Client: Which surface of the target does this antibody Fv cover?

Consultant: The target is an archaeal DsrE family protein, possibly just one domain of it. The Fv covers a patch of helices and loops where charged side chains mix with tyrosines, prolines and glycines. All structures and binding effects here are inferred by computation rather than observed.

Client: The target sequence is: MAEDVLIVLNDAPYGTEKSYNGLRLAITLQARSNSVKVFLMADSVSCGLPKQETPPGYYNIGEMLERVLAKGGRVAACGSCMKARGLTVEGLVKGIEQGSMALLSEWTEKCGKIHSF

The starting design is: VH: DVQLQESGPSLVKPSQTLSLTCSVTGDGIRFFELSWIRKFPGNRLEYMGFVYHDGDTYYNPSLKSRISITRDTSKNQYYLDLNSVTTEDTATYYCANKDLKYWGQGTLVTVSA VL: DIVLTQSPATLSVTPGNSVSLSCRASQSIGKALHWYQQKSHESPRLLIKYADRSMSGIPSRFSGSGSGTDFTLSINSVETEDFGMYFCQQDWDNNPTFGGGTKLEIK

Structure prediction before any mutation:
């Protein structure tokens, strides 16, 4: 059955594999016809930066986020977390929404399953 | 950059197993994930399956009973086995990364008696 | 399986003119549609990902558009090196599929 799934990311890209694994789950859930929401908190807001380039045999967090968006998922980045790091939502991959604790609360209430990475 | 190269026999008899190797070289291949694709005469492309960097596989349902994709991470080699081939398996076989961005040159395999 | 129908099957064009190639999906696939070029005796070359994102190193005369079920690859001012086969490919689900291709040939 299709589900509305919330995935919260906390870690910076490429420092650990946590953001990669969270996005891999998001993508796999979409392939199984689930609706996915990804919320970027803390250091993970930098996952949304454009023009990320990794070696060809290595994963690319920015591209994985683009894939989530391309398949109808929603991605939001915590506004205060971005501000603390000198980032704006306009500086992120197109389609990423500015998020807030209010939005995260709404998604938490409405999504049937929640995973945090 | 990454280079992929297919190798194996160009002729296989019906009912035998088609076995191909893809050798992967280049930078940053720790998380490399490999796909196999084939192109039939008449320009029809078919995705066959892939292997995740952790070893899990996915196979096209039409091939699931006959296909096996394996790997040897110490050699950076990936293997395709397709059992019980018929003349309808004649195709050019490609390996590629999971995103289908980096492709090998392709190898023609003919299945005939 | 998600079926991708490409039209036309063959498109004859004089270099310098512009063309559009069509790909239609049997169900909505969002923007999970990608375009490839394959010239004779070469491997497929990824041109466009996610309907409209051009890959690095692809000439600006190539562009993509569409979402849902209808997608277009546009080539402005076709050059002689552009002749060959063009395929669309979807990866909306775990079973990626390709369209039947459009052959772009010199008129």

How do they meet?

Consultant: Numbering runs sequentially along each chain, without an antibody scheme. The heavy chain covers the target's Pro56 to Tyr59 loop, along with Glu17, Tyr20 and Arg24. The light chain lies along the target helix from Glu63 to Lys71. Each round is compared with the parent, the best design so far.

Client: What does light G30Y, in CDR-L1, do?

Consultant: The modelled interface improves. Gly30 only grazes target Ala70, whereas tyrosine rests against Lys71 and Gly72, probably covering surface that glycine cannot reach. Light Lys49 also gains a salt bridge to target Glu66. This becomes the parent.

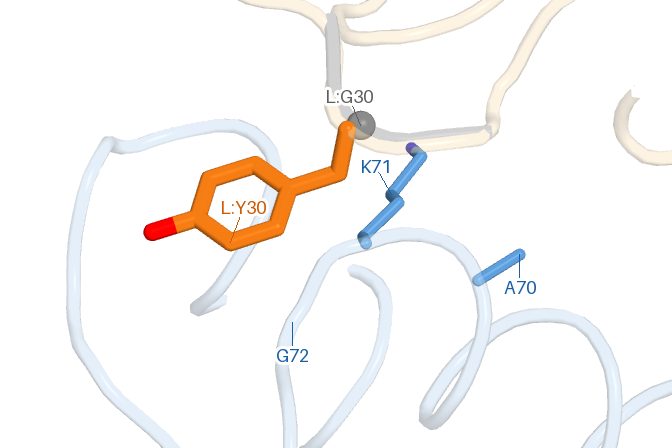
Light G30Y beside target Ala70, Lys71 and Gly72, with the old side chain gray, the new one orange and target residues blue. Each close-up shows one of several predicted models, with close polar atoms joined by dashes; the text counts only contacts that most of the models share.

Client: What about heavy D54L with heavy K98L?

Consultant: The pair is predicted to be harmful. In CDR-H2, leucine cannot keep Asp54's salt bridge to target Arg24, although heavy Asp56 picks one up. In CDR-H3, Leu98 removes a positive charge near target Arg67 but makes no lasting contact. Bridges to target Glu17 and Glu66 also vanish, perhaps outweighing any relief from repulsion.

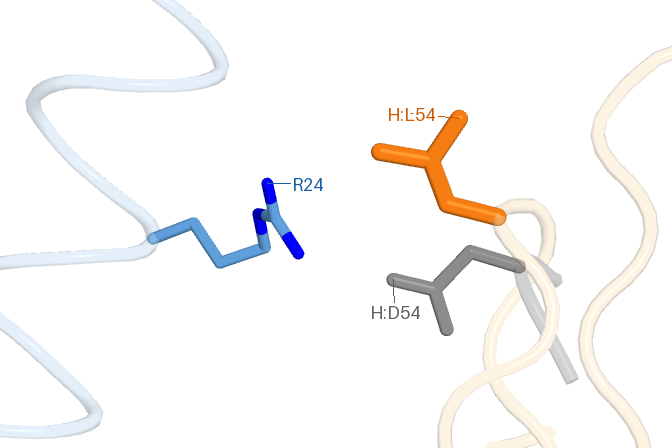
Heavy D54L beside target Arg24.

Client: And heavy F31D with light Y30D?

Consultant: The modelled interaction gets weaker. Heavy Phe31, in CDR-H1, nestles against target Glu17, Tyr58 and Tyr59, while aspartate keeps only Tyr58. Light Asp30 shifts toward target Ala70 and Lys71. A small acid seems a poor substitute for a ring among tyrosines and a glutamate, though either mutation could be responsible.

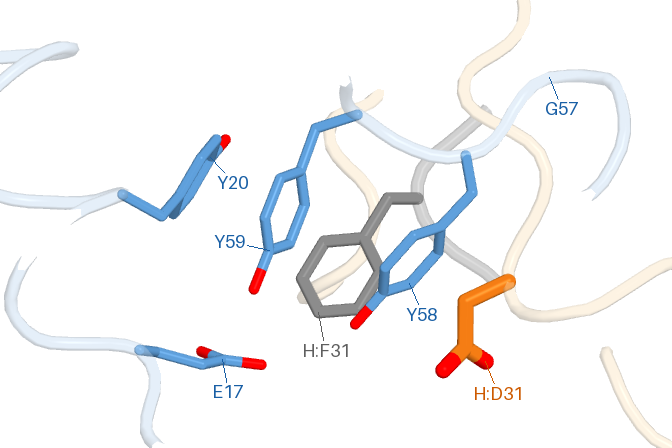
Heavy F31D with target Glu17, Tyr20, Gly57, Tyr58 and Tyr59.

Client: How do light K49S and light D91S fare?

Consultant: They are far inferior by the score. Framework Lys49 bridges to target Glu63 and Glu66, and serine reaches neither. In CDR-L3, Asp91 pairs with target Arg67, whereas Ser91 has only a backbone hydrogen bond to Lys71. Losing charge partners along this helix probably explains the drop.

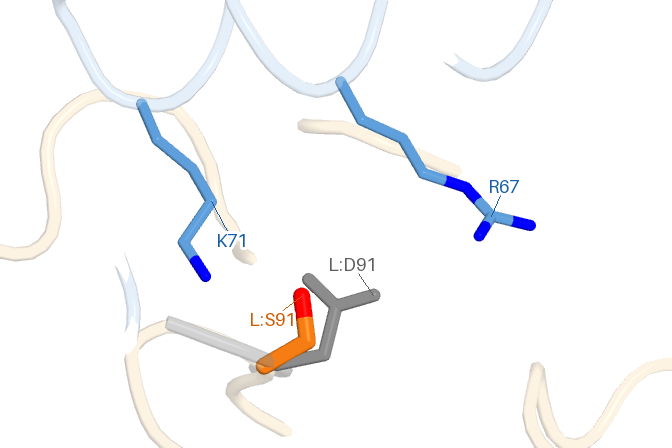
Light D91S with target Arg67 and Lys71.

Client: What happens with heavy D27E and light Y30N?

Consultant: The modelled interface is about unchanged, so the parent stays. Either acid at heavy 27 merely skirts target Pro55 and Pro56. Light Asn30 only brushes Ala70, Lys71 and Gly72, and the contacts do not explain why losing the ring costs so little.

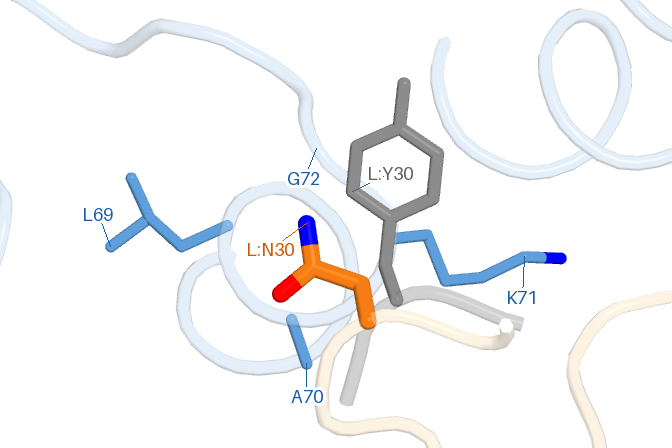
Light Y30N with target Leu69, Ala70, Lys71 and Gly72.

Client: Suppose light Y30N comes with heavy I29W?

Consultant: That is predicted to be harmless, without a gain. Heavy Trp29, like isoleucine, stays at the fringe of the loop around target Gly57. Light Asn30 now sits against Ala70 and Lys71. Heavy Arg30 loses its bridge to target Glu17, but new links to Tyr20 and Arg24 may compensate.

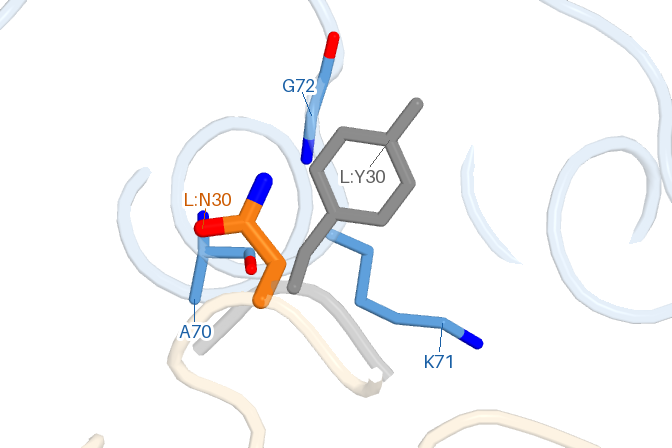
Light Y30N with target Ala70, Lys71 and Gly72.

Client: What of heavy F32Y and heavy Y102Q?

Consultant: The modelled interface deteriorates. Tyr32 preserves phenylalanine's packing and backbone hydrogen bond with target Gly57. At the end of CDR-H3, however, Gln102 hardly reaches target Pro56, which Tyr102 lies against. Aromatic rings stack well on proline, so that loss is a plausible cause, though it is not isolated.

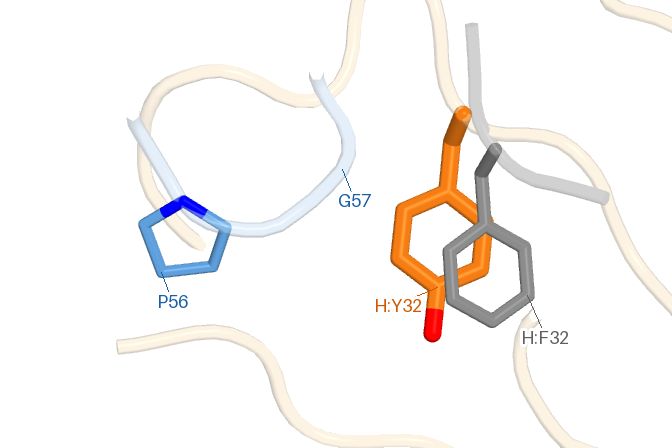
Heavy F32Y with target Pro56 and Gly57.

Client: How about light A32G with light N94E?

Consultant: The design is inferior by the score. Glu94, in CDR-L3, gains contact with target Ala31 and a salt bridge to Arg32, both beyond what asparagine manages. But Gly32 loses alanine's faint touch on target Lys71, and light Lys49 loses its bridge to Glu63. Glycine may also loosen CDR-L1.

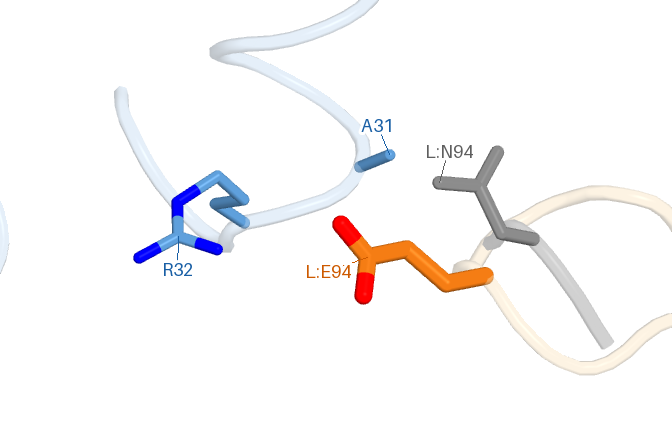
Light N94E with target Ala31 and Arg32.

Client: And heavy F31S with heavy E33L?

Consultant: These are predicted to be very harmful. No reliable binding arrangement emerges, so the new contacts are unknown. In the parent, Phe31 fits against target Glu17, Tyr58 and Tyr59, while Glu33 lies at the edge of Tyr20. Removing the ring may cost an anchor, but the leucine could contribute too.

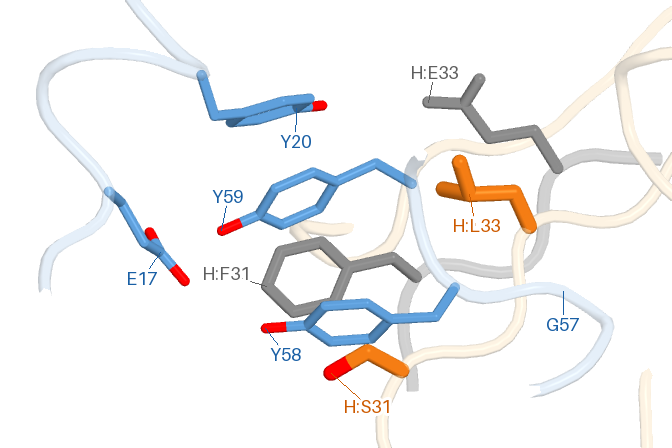
Heavy F31S and E33L with target Glu17, Tyr20, Gly57, Tyr58 and Tyr59.

Client: What does light N94Q do alone?

Consultant: The modelled interaction holds steady, and the parent stays. The longer glutamine settles against target Ala31, which asparagine only grazes. This small, peripheral contact apparently adds little.

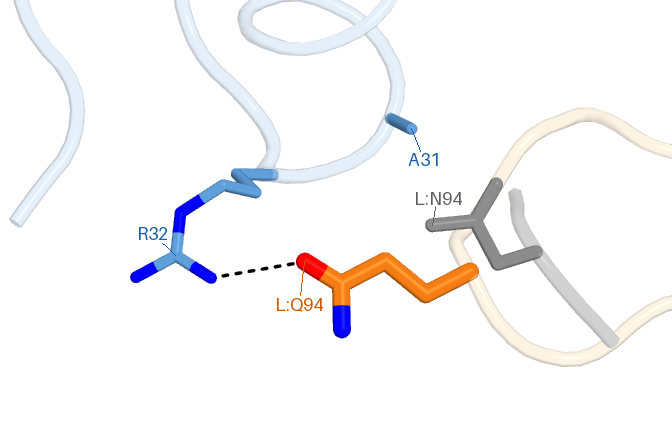
Light N94Q with target Ala31 and Arg32.

Client: What about light Y30G with light W92F?

Consultant: The modelled interaction weakens. Phe92, in CDR-L3, retains tryptophan's packing and backbone hydrogen bond with target Lys71. Gly30 gives up Lys71 and Gly72, and light Lys49 loses its Glu66 bridge. That reverses the first round's gains, making glycine the likelier cause.

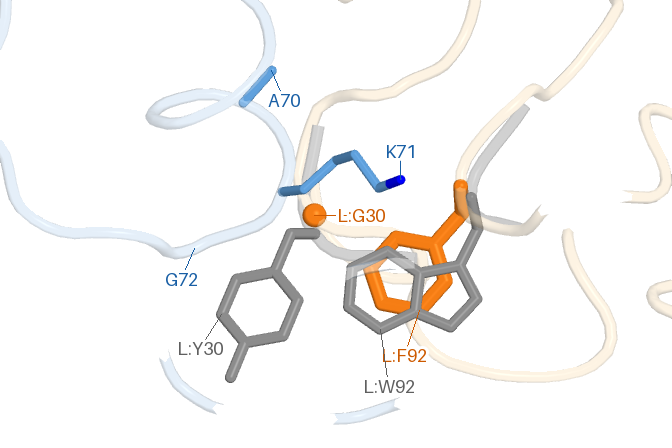
Light W92F and Y30G with target Ala70, Lys71 and Gly72.

Client: And light Y30W with light R53Y?

Consultant: They are level with the parent by the score and are not kept. Trp30 covers target Lys71 and Gly72 as tyrosine does. In CDR-L2, Tyr53 abandons arginine's salt bridge to target Glu66 and hydrogen bond to the Lys94 backbone, suggesting those links are dispensable, unless tryptophan offsets them.

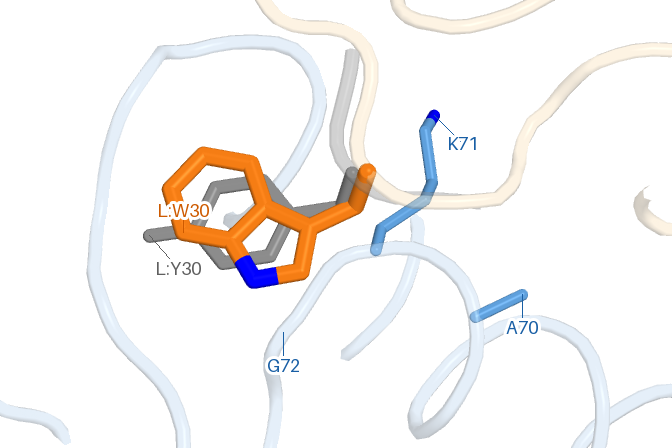
Light Y30W with target Ala70, Lys71 and Gly72.

Client: How do light R53K and light W92M fare?

Consultant: The modelled interface improves, and this becomes the parent. Lys53 makes much less contact with target Glu66 than arginine, while Met92 keeps both packing and the backbone bond with Lys71. Flexible methionine may suit lysine's hydrocarbon stem. Target Arg67 trades its bridge with light Asp91 for a hydrogen bond with light Tyr50. Neither mutation can be credited separately.

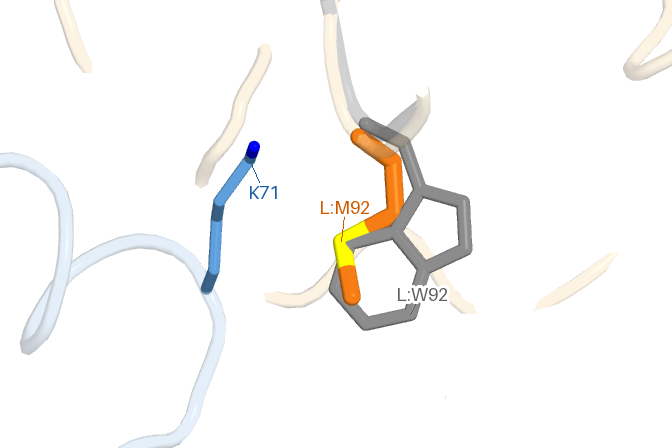
Light W92M beside target Lys71.

Client: What happens with heavy F32S and light D91A?

Consultant: The modelled interaction gets much weaker. Heavy Ser32 still hydrogen-bonds to target Gly57 but has no ring to cover it, and neighbouring heavy residues lose contacts with Gly57 and Glu17. Light Ala91 loses the hydrogen bond to target Lys71. Both sides of the interface probably suffer.

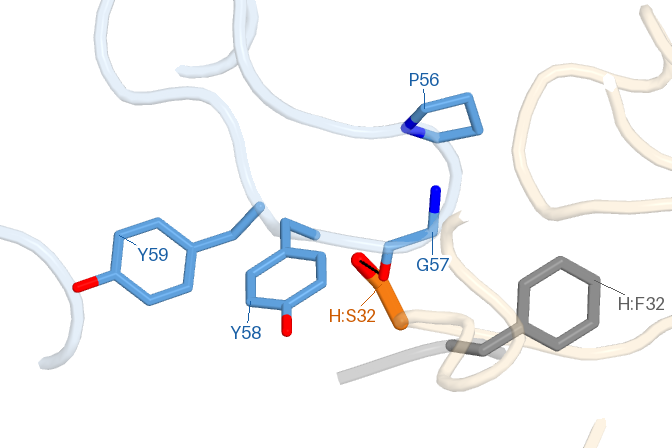
Heavy F32S with target Pro56, Gly57, Tyr58 and Tyr59.

Client: And light D93S by itself?

Consultant: It is predicted to be neutral and is not carried forward. Both CDR-L3 side chains only skim target Ala31. Light Asp91 regains its bridge to target Arg67, so that bridge alone seems not to decide the outcome.

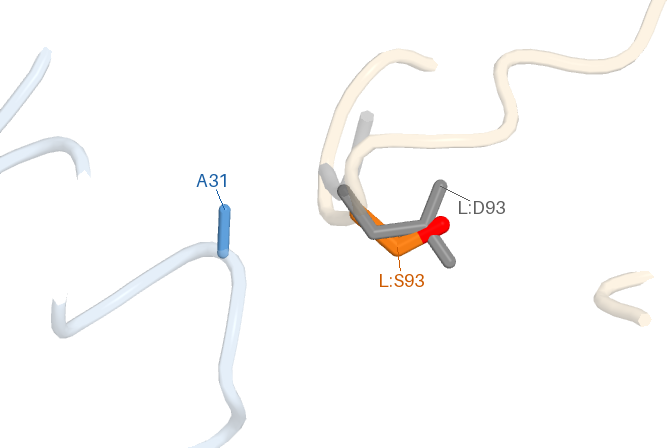
Light D93S beside target Ala31.

Client: What about heavy I29L with heavy Y52T?

Consultant: This design is superior by the score and becomes the parent. Leu29 grazes target Gly57 just as isoleucine does. In CDR-H2, Thr52 drops tyrosine's faint contacts with target Arg24 and Thr28, and heavy Gly28 loses a backbone bond to Gly57. The contacts do not explain the gain.

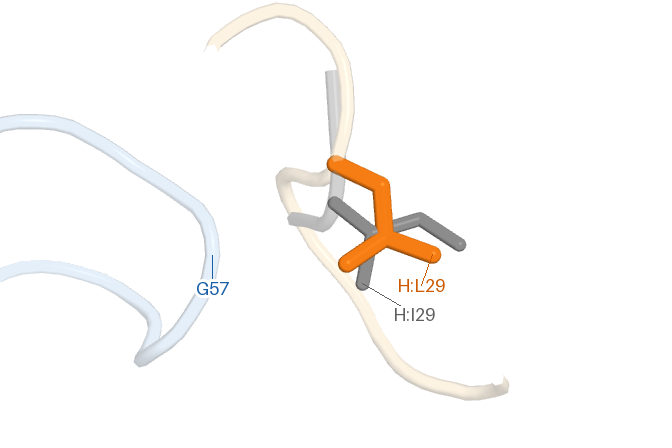
Heavy I29L beside target Gly57.

Client: What does light Y30G do on this parent?

Consultant: The modelled interface deteriorates. Glycine leaves target Lys71 and Gly72 for a glancing touch on Ala70, and light Tyr50 stops packing against target Glu63. As a lone mutation, it supports the value of a side chain here.

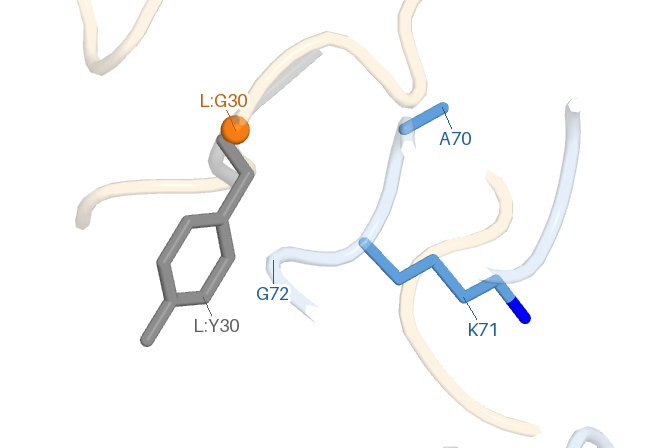
Light Y30G with target Ala70, Lys71 and Gly72.

Client: Which design is best overall?

Consultant: The one carrying heavy I29L and Y52T with light G30Y, R53K and W92M. It is far superior to the start by the score, and its interface is predicted with confidence.

Its sequence is: VH: DVQLQESGPSLVKPSQTLSLTCSVTGDGLRFFELSWIRKFPGNRLEYMGFVTHDGDTYYNPSLKSRISITRDTSKNQYYLDLNSVTTEDTATYYCANKDLKYWGQGTLVTVSA VL: DIVLTQSPATLSVTPGNSVSLSCRASQSIYKALHWYQQKSHESPRLLIKYADKSMSGIPSRFSGSGSGTDFTLSINSVETEDFGMYFCQQDMDNNPTFGGGTKLEIK

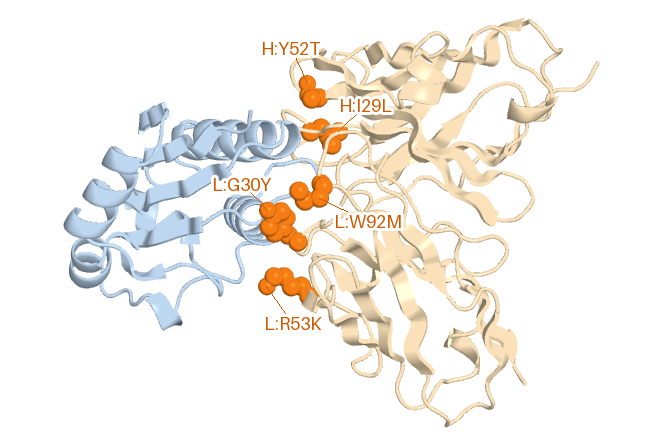
The final complex, with the target pale blue, the binder pale orange and side chains that differ from the start as orange spheres.

Client: What does this target want from a binder?

Consultant: On the heavy chain, the predictions favor aromatic side chains around the target's Pro56 to Tyr59 loop: Phe31 against the tyrosines, Phe32 over Gly57 and Tyr102 on Pro56. The best design also keeps heavy Arg30 paired with target Glu17, His53 with Tyr20, and Asp54 with Arg24.

On the light chain, they favor Tyr30 over target Lys71 and Gly72, though tryptophan and asparagine are tolerated in combinations. Hydrophobic Met92 lies against Lys71, Tyr50 spans the helix, Lys49 faces its glutamates, and Asp91 sits by its basic residues.

They argue against glycine at light 30. Small replacements at heavy 31 and 32 or light 49 and 91 also look risky, though that evidence comes from paired mutations. Extra contacts at the rim, near target Ala31 and Arg32, bring no predicted gain.